Mutations in an antibody Fv designed against ZapA

The site on cell division protein ZapA from Alphaproteobacteria posed a problem of mixed chemistry. Its mostly helical surface placed isoleucine and leucine side chains between a neutral polar edge and a charged one, so a binder had to cover hydrocarbon while accommodating amides, hydroxyls and carboxylates. All structures and outcomes described here were computed, with each design assessed at its predicted interface, and none was measured.

Target sequence: MPEVDIIINNREHKIACSEGEENRVKELANLLNEEVSNIANTIGQIGDVKLMVLAAITILDKNQDILDEAVKNIDDSTKKLEKIFNIIDKQ

Starting Fv: VH: EVQLVQSGAEVKKPGSSVKVSCKASGGRRIIHPSSWVRQAPGQGLEWMGAITAIVDVANYAQKFQGRVTITADESTSTAYMELSSLRSEDTAVYYCARDEYIDPFLAYWGQGTLVTVSS VL: NFMLTQPHSVSESPGKTVTISCTRSSGSIGDNNVQWYQQRPGSAPTTVIYENDKRPSGVPDRFSGSIDSSSNSASLTISGLKTEDEADYYCQSHDTEQVAMIFGGGTKLTVL

Predicted starting complex, target first:
Amino acid sequence: MPEVDIIINNREHKIACSEGEENRVKELANLLNEEVSNIANTIGQIGDVKLMVLAAITILDKNQDILDEAVKNIDDSTKKLEKIFNIIDKQ
Amino acid sequence: EVQLVQSGAEVKKPGSSVKVSCKASGGRRIIHPSSWVRQAPGQGLEWMGAITAIVDVANYAQKFQGRVTITADESTSTAYMELSSLRSEDTAVYYCARDEYIDPFLAYWGQGTLVTVSS
Amino acid sequence: NFMLTQPHSVSESPGKTVTISCTRSSGSIGDNNVQWYQQRPGSAPTTVIYENDKRPSGVPDRFSGSIDSSSNSASLTISGLKTEDEADYYCQSHDTEQVAMIFGGGTKLTVL
């Protein structure tokens, strides 16, 4: 089983992963570290566990916003198509 | 959309304290750092400090360390800034401001609270 | 602490382009994101640029931000100037060592 080295808040971690998933694990770890670093830079080094919890909550919250916006865009596009179809149907 | 509504203007004597409130409405974010920024008449913006209520962490600008206390009451969605040992140079408009996440920018601003310190 | 230095005032005619600079005194401008706020007289500030070059929803695309490592500065550029752009503009960054927000001194934009 391959292992990847990742860095979160200036600490190295070794994580085992499935063969072929090394780049995906590194990519996700980089995204996590960006959020952890942003929080630590903004409010200080309040402890690794607290920083990780806040990063996880923030990422989940941001992902929910992205999902909500995508659903709204699909809904808006559907309404525009319905208006166009109604115009054509009346001709 | 977050709306921040601050308490009304105050007139204070030198040596006293002032406590300004900032009530948030409309926001649905779990993590809401709240900053306080002041502006003396004709002057620029000056960051005083911030609180991240969910972890009970407050950060203060060095200039105000020891004179400012920033708190939050999560049950009422209200943040407070208390400035003690007031001087005439503390006369300013005091703003609360909040980012959308723990980000280093201020997306939402209150209307401002004028605090006048005069003898 | 580092300082952010802005010109005290700038002026330009409607329809023209203006650039407001924000120079960081120590450390790298690229170490922390730069925000820009607009403040009209009698009003609270509003964000026009965040994360160096991003616009919040509702901010016209004639507002743009950039950073320049060689001059250690950020810039706010406003093209197609309108009289409504007349305001004070503040840059802001973060001091990670002191865990503090740092504002520039502000720039008064006059549209003549």

Numbering is sequential along each chain, and binder residues are marked heavy-chain or light-chain. In the starting model, the heavy-chain loops covered the target's nonpolar Ile39, Ile43, Ile46, Leu54 and Ile57 and reached its Asp61, Lys62 and Asp65. CDR-L3 lay along target residues Asn41 to Gly44. Each mutant was made from the running best and compared with it.

(1) Heavy-chain Ile31Leu, in CDR-H1, ranked level with the starting design, which remained the running best. Isoleucine had rested against target Leu54 and Ile57, whereas leucine reached only Ile57. Heavy-chain Tyr101 lost some packing, and the salt bridge from heavy-chain Arg29 to target Asp65 gave way to one from heavy-chain Arg28 to target Asp61, perhaps in compensation.

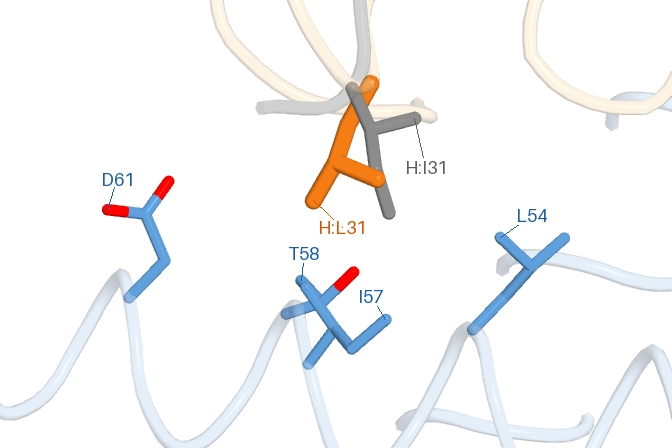
Heavy-chain Ile31Leu near target Leu54, Ile57, Thr58 and Asp61, with the old side chain gray, the new one orange and target residues blue. Dashes in these pictures mark polar contacts in a single prediction; only those that persist from model to model count as bonds in the text.

(2) Heavy-chain Val55Leu and Glu100Tyr with light-chain His94Ser ranked far lower. Previously, the CDR-H2 valine had packed against target Ile46 and Leu54, the histidine had hydrogen-bonded to the backbone of target Asn41, and the glutamate had sat near the like-charged target Asp65. The mutant could not be placed reliably. Any relief of charge repulsion was apparently outweighed, possibly by disturbed packing.

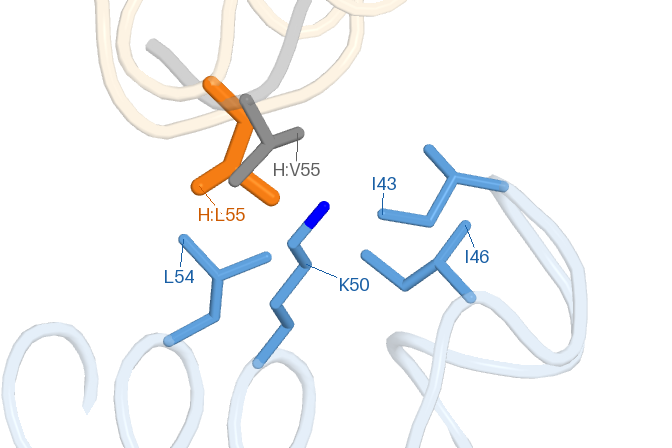
Heavy-chain Val55Leu with target Ile43, Ile46, Lys50 and Leu54.

(3) Combining heavy-chain Ile31Leu, Ile54Asn and Val55Gln gave a mutant that greatly underperformed in silico, and its position on the target was uncertain. The original side chains had all met target Leu54, although heavy-chain Ile54 only grazed it. Amides are costly to bury without hydrogen-bond partners and probably suited this nonpolar patch poorly.

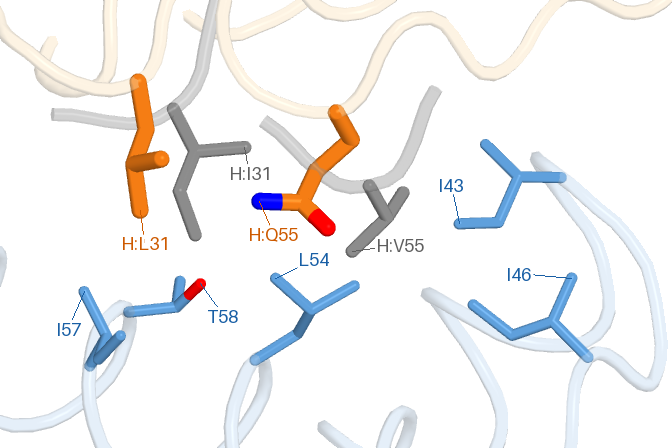
Heavy-chain Val55Gln and Ile31Leu, superimposed on the earlier design's pose, near target Ile46, Leu54 and Ile57.

(4) Heavy-chain Asp99Ala ranked higher and became the running best. Neither residue at this CDR-H3 position made lasting contact with the target. Heavy-chain Asn59 lost its hydrogen bond to the backbone of target Ile43, and heavy-chain Tyr101 its packing against target Asp61, so the contacts did not explain the gain. Removing a carboxylate may have influenced the loop's conformation.

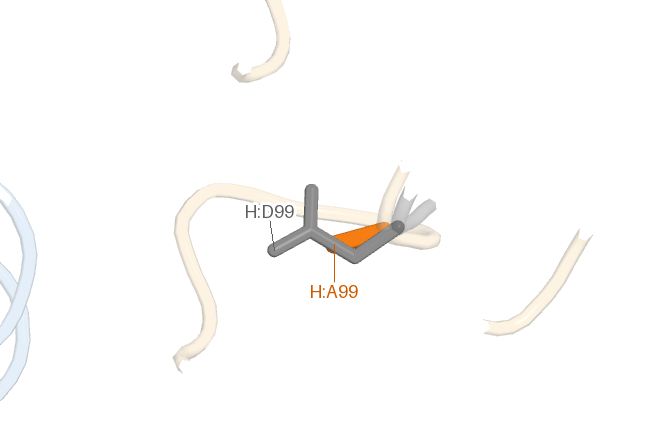
Heavy-chain Asp99Ala, with no target residue near enough to be drawn.

(5) The mutant carrying heavy-chain Tyr101Leu, Asp103Ile and Pro104Glu plus light-chain Thr96Arg ranked lower. The tyrosine had lain against target Thr58 and Lys62 and hydrogen-bonded to Asp65; leucine, lacking the ring and hydroxyl, kept only Lys62. The isoleucine gave up the aspartate's hydrogen bond to target Asn38, the glutamate made only glancing contact, and heavy-chain Arg28 lost its salt bridge to target Asp65. A new hydrogen bond from light-chain Arg96 to target Asn41 seemingly could not compensate.

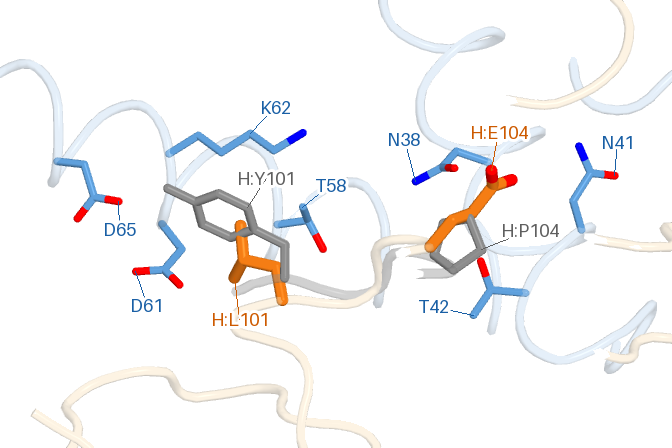
Heavy-chain Tyr101Leu and Pro104Glu with target Asn38, Thr42, Thr58, Lys62 and Asp65.

(6) Heavy-chain Arg28Trp, Asn59Asp and Tyr101His together underperformed in silico. The arginine had formed salt bridges with target Asp61 and Asp65, while tryptophan found no regular partner. Histidine kept target Lys62 and hydrogen-bonded to Asp61 but left Thr58 and Asp65, and the new aspartate only brushed target Ile43. Poorer complementarity to the charged edge was a plausible cause.

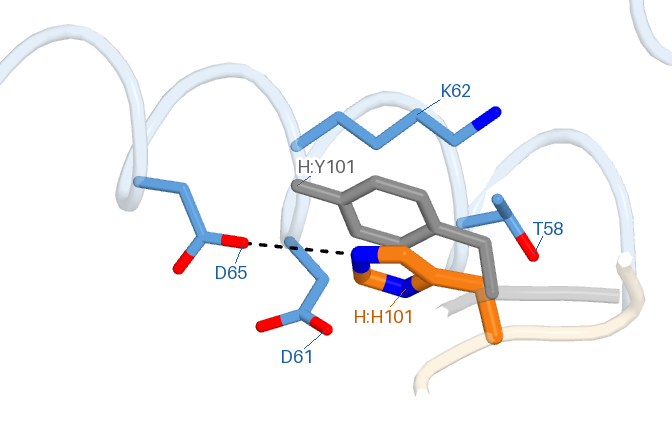
Heavy-chain Tyr101His beside target Thr58, Asp61, Lys62 and Asp65.

(7) Heavy-chain Ile30Thr and Pro33Leu with light-chain Val99His outperformed the running best in silico, and all were carried forward. Histidine retained the valine's packing against target Ile43 and Gly44, added Thr42 and hydrogen-bonded to the Asn41 backbone. In CDR-H1, the leucine lightly touched target Thr42 and Ile43, and the threonine stayed off the target. Heavy-chain Ile31 also regained target Leu54, and heavy-chain Asn59 its hydrogen bond to target Ile43. No single mutation could be credited.

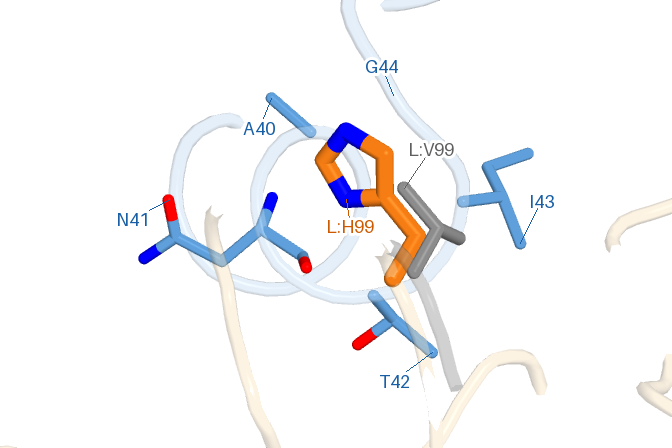
Light-chain Val99His alongside target residues Ala40 to Gly44.

(8) With heavy-chain Arg29Asn, Leu33Gln and Thr52Gln and light-chain His94Gly, the design ranked lower. Asparagine lost the arginine's salt bridges to target Asp61 and Asp65, and glycine lost the histidine's hydrogen bonds to the backbone of target Asn41 and Thr42. Both glutamines preserved their predecessors' contacts but brought amides beside target Ile43, from which heavy-chain Asn59 and Ile102 withdrew. Any of these changes could have contributed.

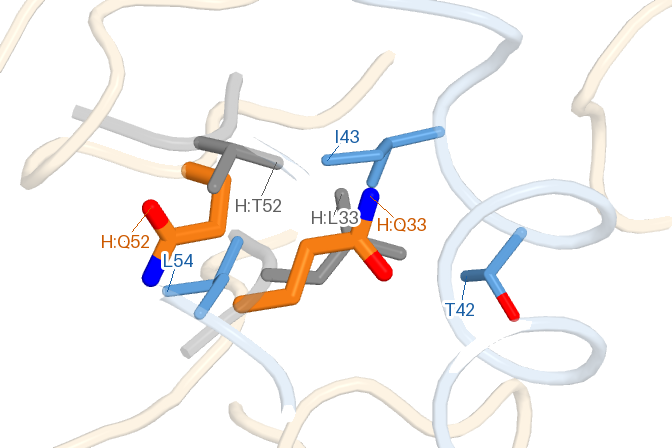
Heavy-chain Thr52Gln and Leu33Gln near target Thr42, Ile43 and Leu54.

(9) Light-chain Thr96Ser left the ranking essentially unchanged and was not retained. Serine rested against target Asn41 as threonine had, suggesting that the methyl group added little at this polar edge.

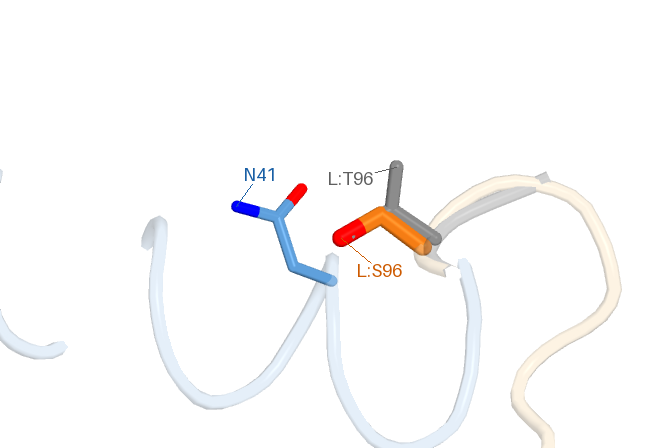
Light-chain Thr96Ser next to target Asn41.

(10) Heavy-chain Asp103Thr performed on a par with the running best and did not replace it. The aspartate's hydrogen bond to target Asn38 was exchanged for marginal contact with Thr42. Heavy-chain Tyr101 gained a hydrogen bond to target Asp61, which may have balanced the loss.

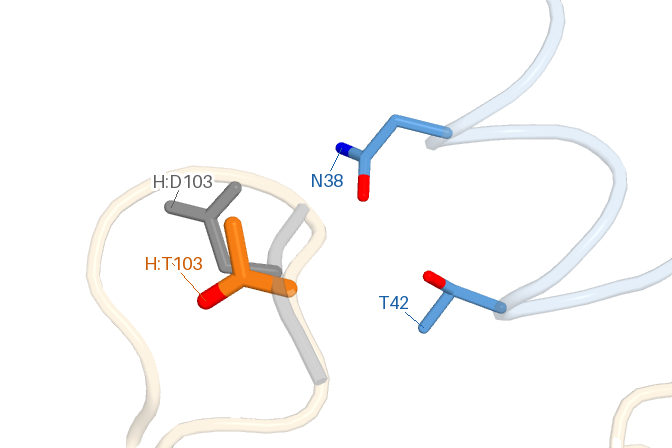
Heavy-chain Asp103Thr with target Asn38 and Thr42.

(11) The heavy-chain mutations Val55Leu, Tyr101Thr, Asp103Thr and Pro104Ala together ranked far lower, yielding no trustworthy binding geometry. Threonine was probably too short to span target Thr58, Asp61 and Lys62 as tyrosine had. As in mutants 2 and 3, the valine facing target Ile46 and Leu54 had also been replaced, hinting that shape mattered there as well as hydrophobicity.

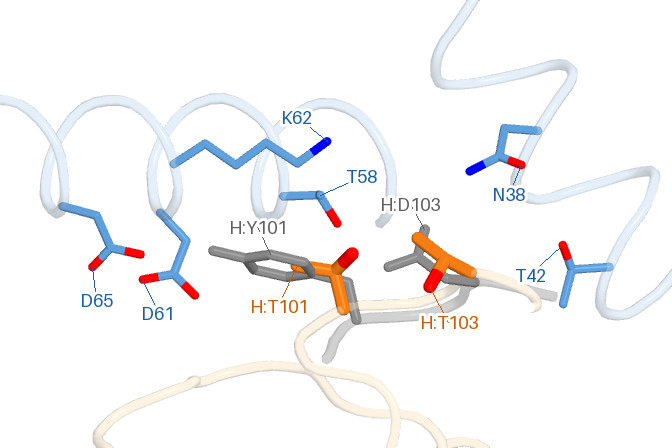
Heavy-chain Tyr101Thr and Asp103Thr with target Asn38, Thr42, Thr58, Asp61 and Lys62.

(12) Heavy-chain Arg29Phe and Ile102Val with light-chain His94Leu ranked about the same and were not kept. Phenylalanine traded salt bridges for packing against target Ile57 and Asp61. The shorter valine held target Ile39, Thr42 and Ile43 but no longer reached Leu54. Leucine lay against target Asn41 and Thr42 without the histidine's hydrogen bonds, so packing appeared able to substitute for polar contacts at both edges.

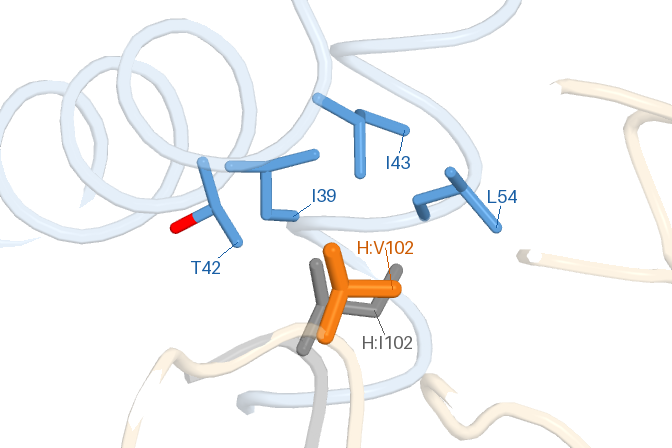
Heavy-chain Ile102Val among target Ile39, Thr42, Ile43 and Leu54.

(13) A mutant combining heavy-chain Leu33Pro, Asp103Gly and Phe105Tyr with light-chain His99Val underperformed in silico. Valine lost the histidine's contacts with target Asn41 and Thr42, and proline no longer brushed target Ile43. Glycine replaced the hydrogen bond to target Asn38 with one from its own backbone to Thr42, while the tyrosine stayed clear of the target. Heavy-chain Arg29 lost its salt bridges and heavy-chain Ile31 lost target Leu54, consistent with proline having altered CDR-H1.

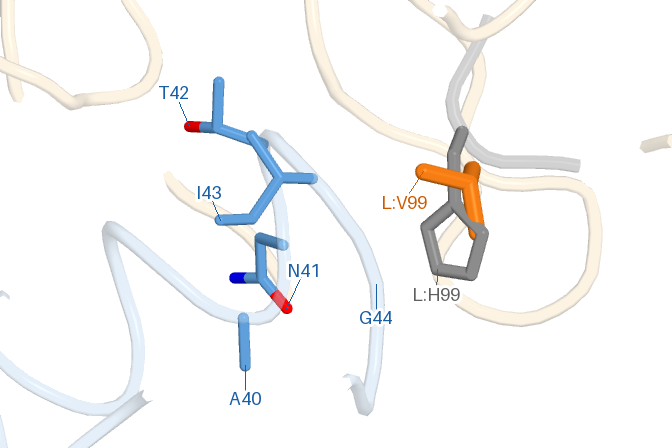
Light-chain His99Val alongside target residues Ala40 to Gly44.

(14) Light-chain Thr96Arg made no appreciable difference in rank, and the running best stood. Arginine still packed against target Asn41, although light-chain His94 lost its hydrogen bond to the backbone of target Thr42. This tolerance suggested that the CDR-H3 mutations had caused the decline of mutant 5.

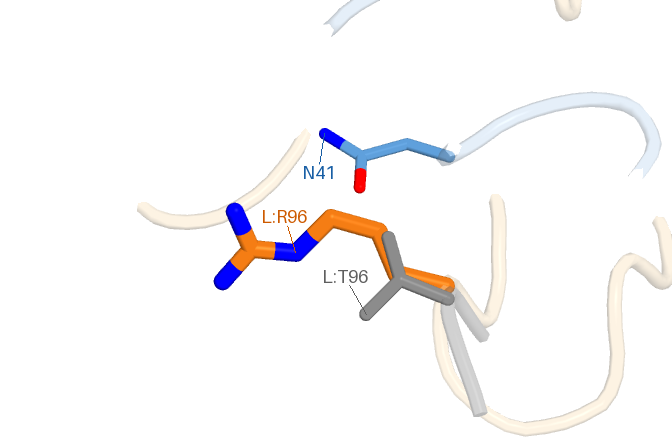
Light-chain Thr96Arg next to target Asn41.

(15) Heavy-chain Thr30Ile with light-chain Glu97Thr and His99Val ranked level and was not adopted. The first two positions had no persistent target contact before or after, and valine again gave up the histidine's contacts with target Asn41 and Thr42. Since two mutations from mutant 7 were reversed without evident cost, heavy-chain Leu33 became the likelier source of that gain, despite its slight contact.

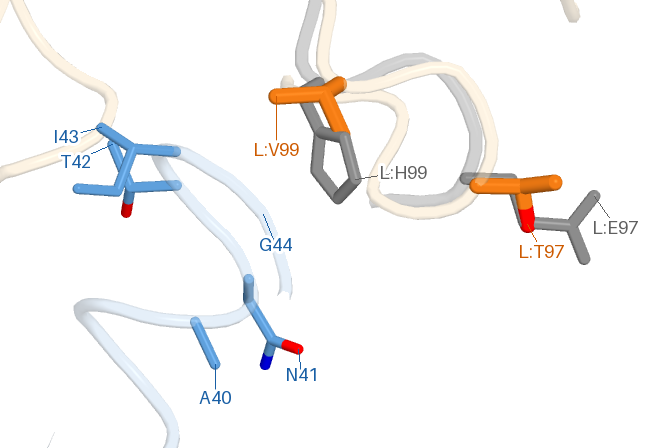
Light-chain His99Val and Glu97Thr near target residues Ala40 to Gly44.

(16) Introducing heavy-chain Arg29Lys and Ile54Leu with light-chain Thr96Leu gave a comparable rank, leaving the running best in place. Lysine kept the positive charge but not the salt bridges to target Asp61 and Asp65, which again appeared dispensable. The heavy-chain leucine lost a faint contact with target Leu54, and the light-chain leucine still met target Asn41. Heavy-chain Val55 and Ile102 ceased to pack against target Ile46 and Ile43, respectively, without apparent penalty.

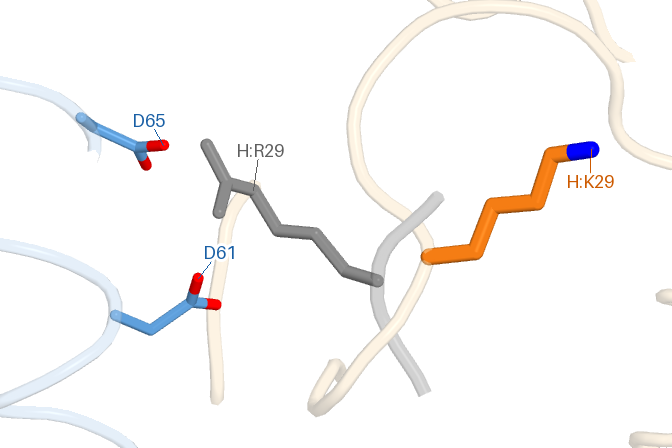
Heavy-chain Arg29Lys with target Asp61 and Asp65.

(17) Heavy-chain Asp103Thr and Phe105Tyr with light-chain His94Leu and Thr96Ser ranked higher, giving a new running best. Leucine packed against target Asn41 and Thr42 in place of the histidine's hydrogen bonds, serine stayed on Asn41, and light-chain His99 added packing there. Threonine gave up the hydrogen bond to target Asn38, heavy-chain Tyr101 gained one to target Asp61, and heavy-chain Tyr105 remained off the target. Each mutation had appeared earlier in a mutant that did not improve, so the gain may have depended on their combination.

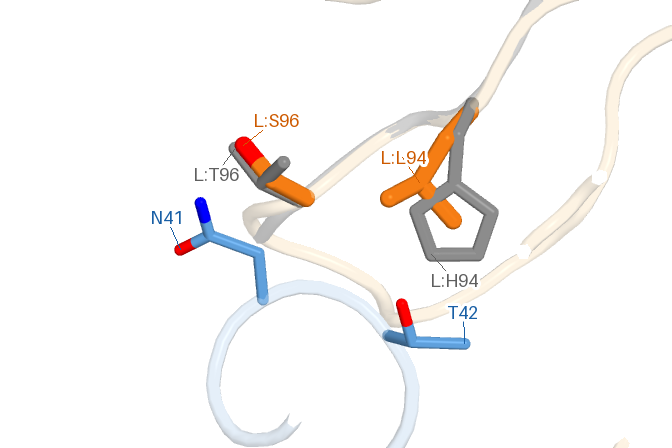
Light-chain His94Leu and Thr96Ser beside target Asn41 and Thr42.

(18) Heavy-chain Ile31Val, Ala58Val and Ile102Val roughly matched the running best and were not carried forward. Heavy-chain Val31 still covered target Leu54 and Ile57, and heavy-chain position 58 stayed outside the interface. Heavy-chain Val102 again fell short of target Leu54, and heavy-chain Tyr101 lost its hydrogen bond to target Asp61. New packing by heavy-chain Arg29 and Val57, against target Asp61 and Ile43 respectively, may have offset these losses.

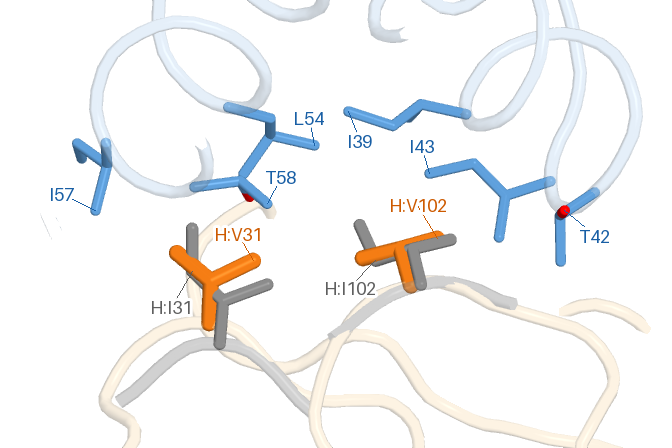
Heavy-chain Ile102Val and Ile31Val with target Ile39, Thr42, Ile43, Leu54 and Ile57.

Mutant 17 was the best design overall and ranked far higher than the start, with moderate confidence in its predicted interface. It carried heavy-chain Ile30Thr, Pro33Leu, Asp99Ala, Asp103Thr and Phe105Tyr, and light-chain His94Leu, Thr96Ser and Val99His.

Final Fv: VH: EVQLVQSGAEVKKPGSSVKVSCKASGGRRTIHLSSWVRQAPGQGLEWMGAITAIVDVANYAQKFQGRVTITADESTSTAYMELSSLRSEDTAVYYCARAEYITPYLAYWGQGTLVTVSS VL: NFMLTQPHSVSESPGKTVTISCTRSSGSIGDNNVQWYQQRPGSAPTTVIYENDKRPSGVPDRFSGSIDSSSNSASLTISGLKTEDEADYYCQSLDSEQHAMIFGGGTKLTVL

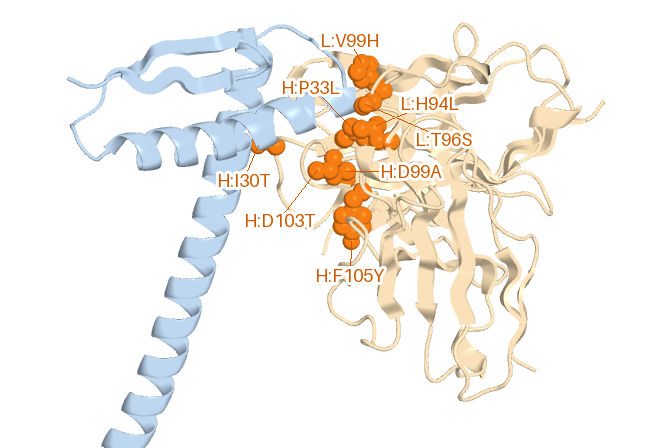
The final complex, with the target pale blue, the binder pale orange and side chains that differ from the start as orange spheres.

The predictions favored aliphatic side chains over the target's nonpolar center of Ile39, Ile43, Ile46, Leu54 and Ile57. Heavy-chain Ile31, Val55, Val57 and Ile102 supplied them, supported by heavy-chain Thr52 and Asn59, and valine sufficed at heavy-chain positions 31 and 102. At the charged edge, the models favored heavy-chain Tyr101 lying across target Thr58, Asp61 and Lys62, whereas the salt bridges of heavy-chain Arg29 were replaceable. Around target Asn41 and Thr42, they accepted leucine or histidine at light-chain position 94, histidine or valine at 99, and varied side chains at 96. With little or no direct contact, heavy-chain Ala99 was preferred to aspartate and, less certainly, heavy-chain Leu33 to proline or glutamine.

The predictions argued against replacing heavy-chain Val55 with a longer or polar residue, replacing heavy-chain Tyr101 with a smaller one, and shrinking light-chain position 94 to serine or glycine. Each of these cautions rested on mutants with several mutations and remained an inference.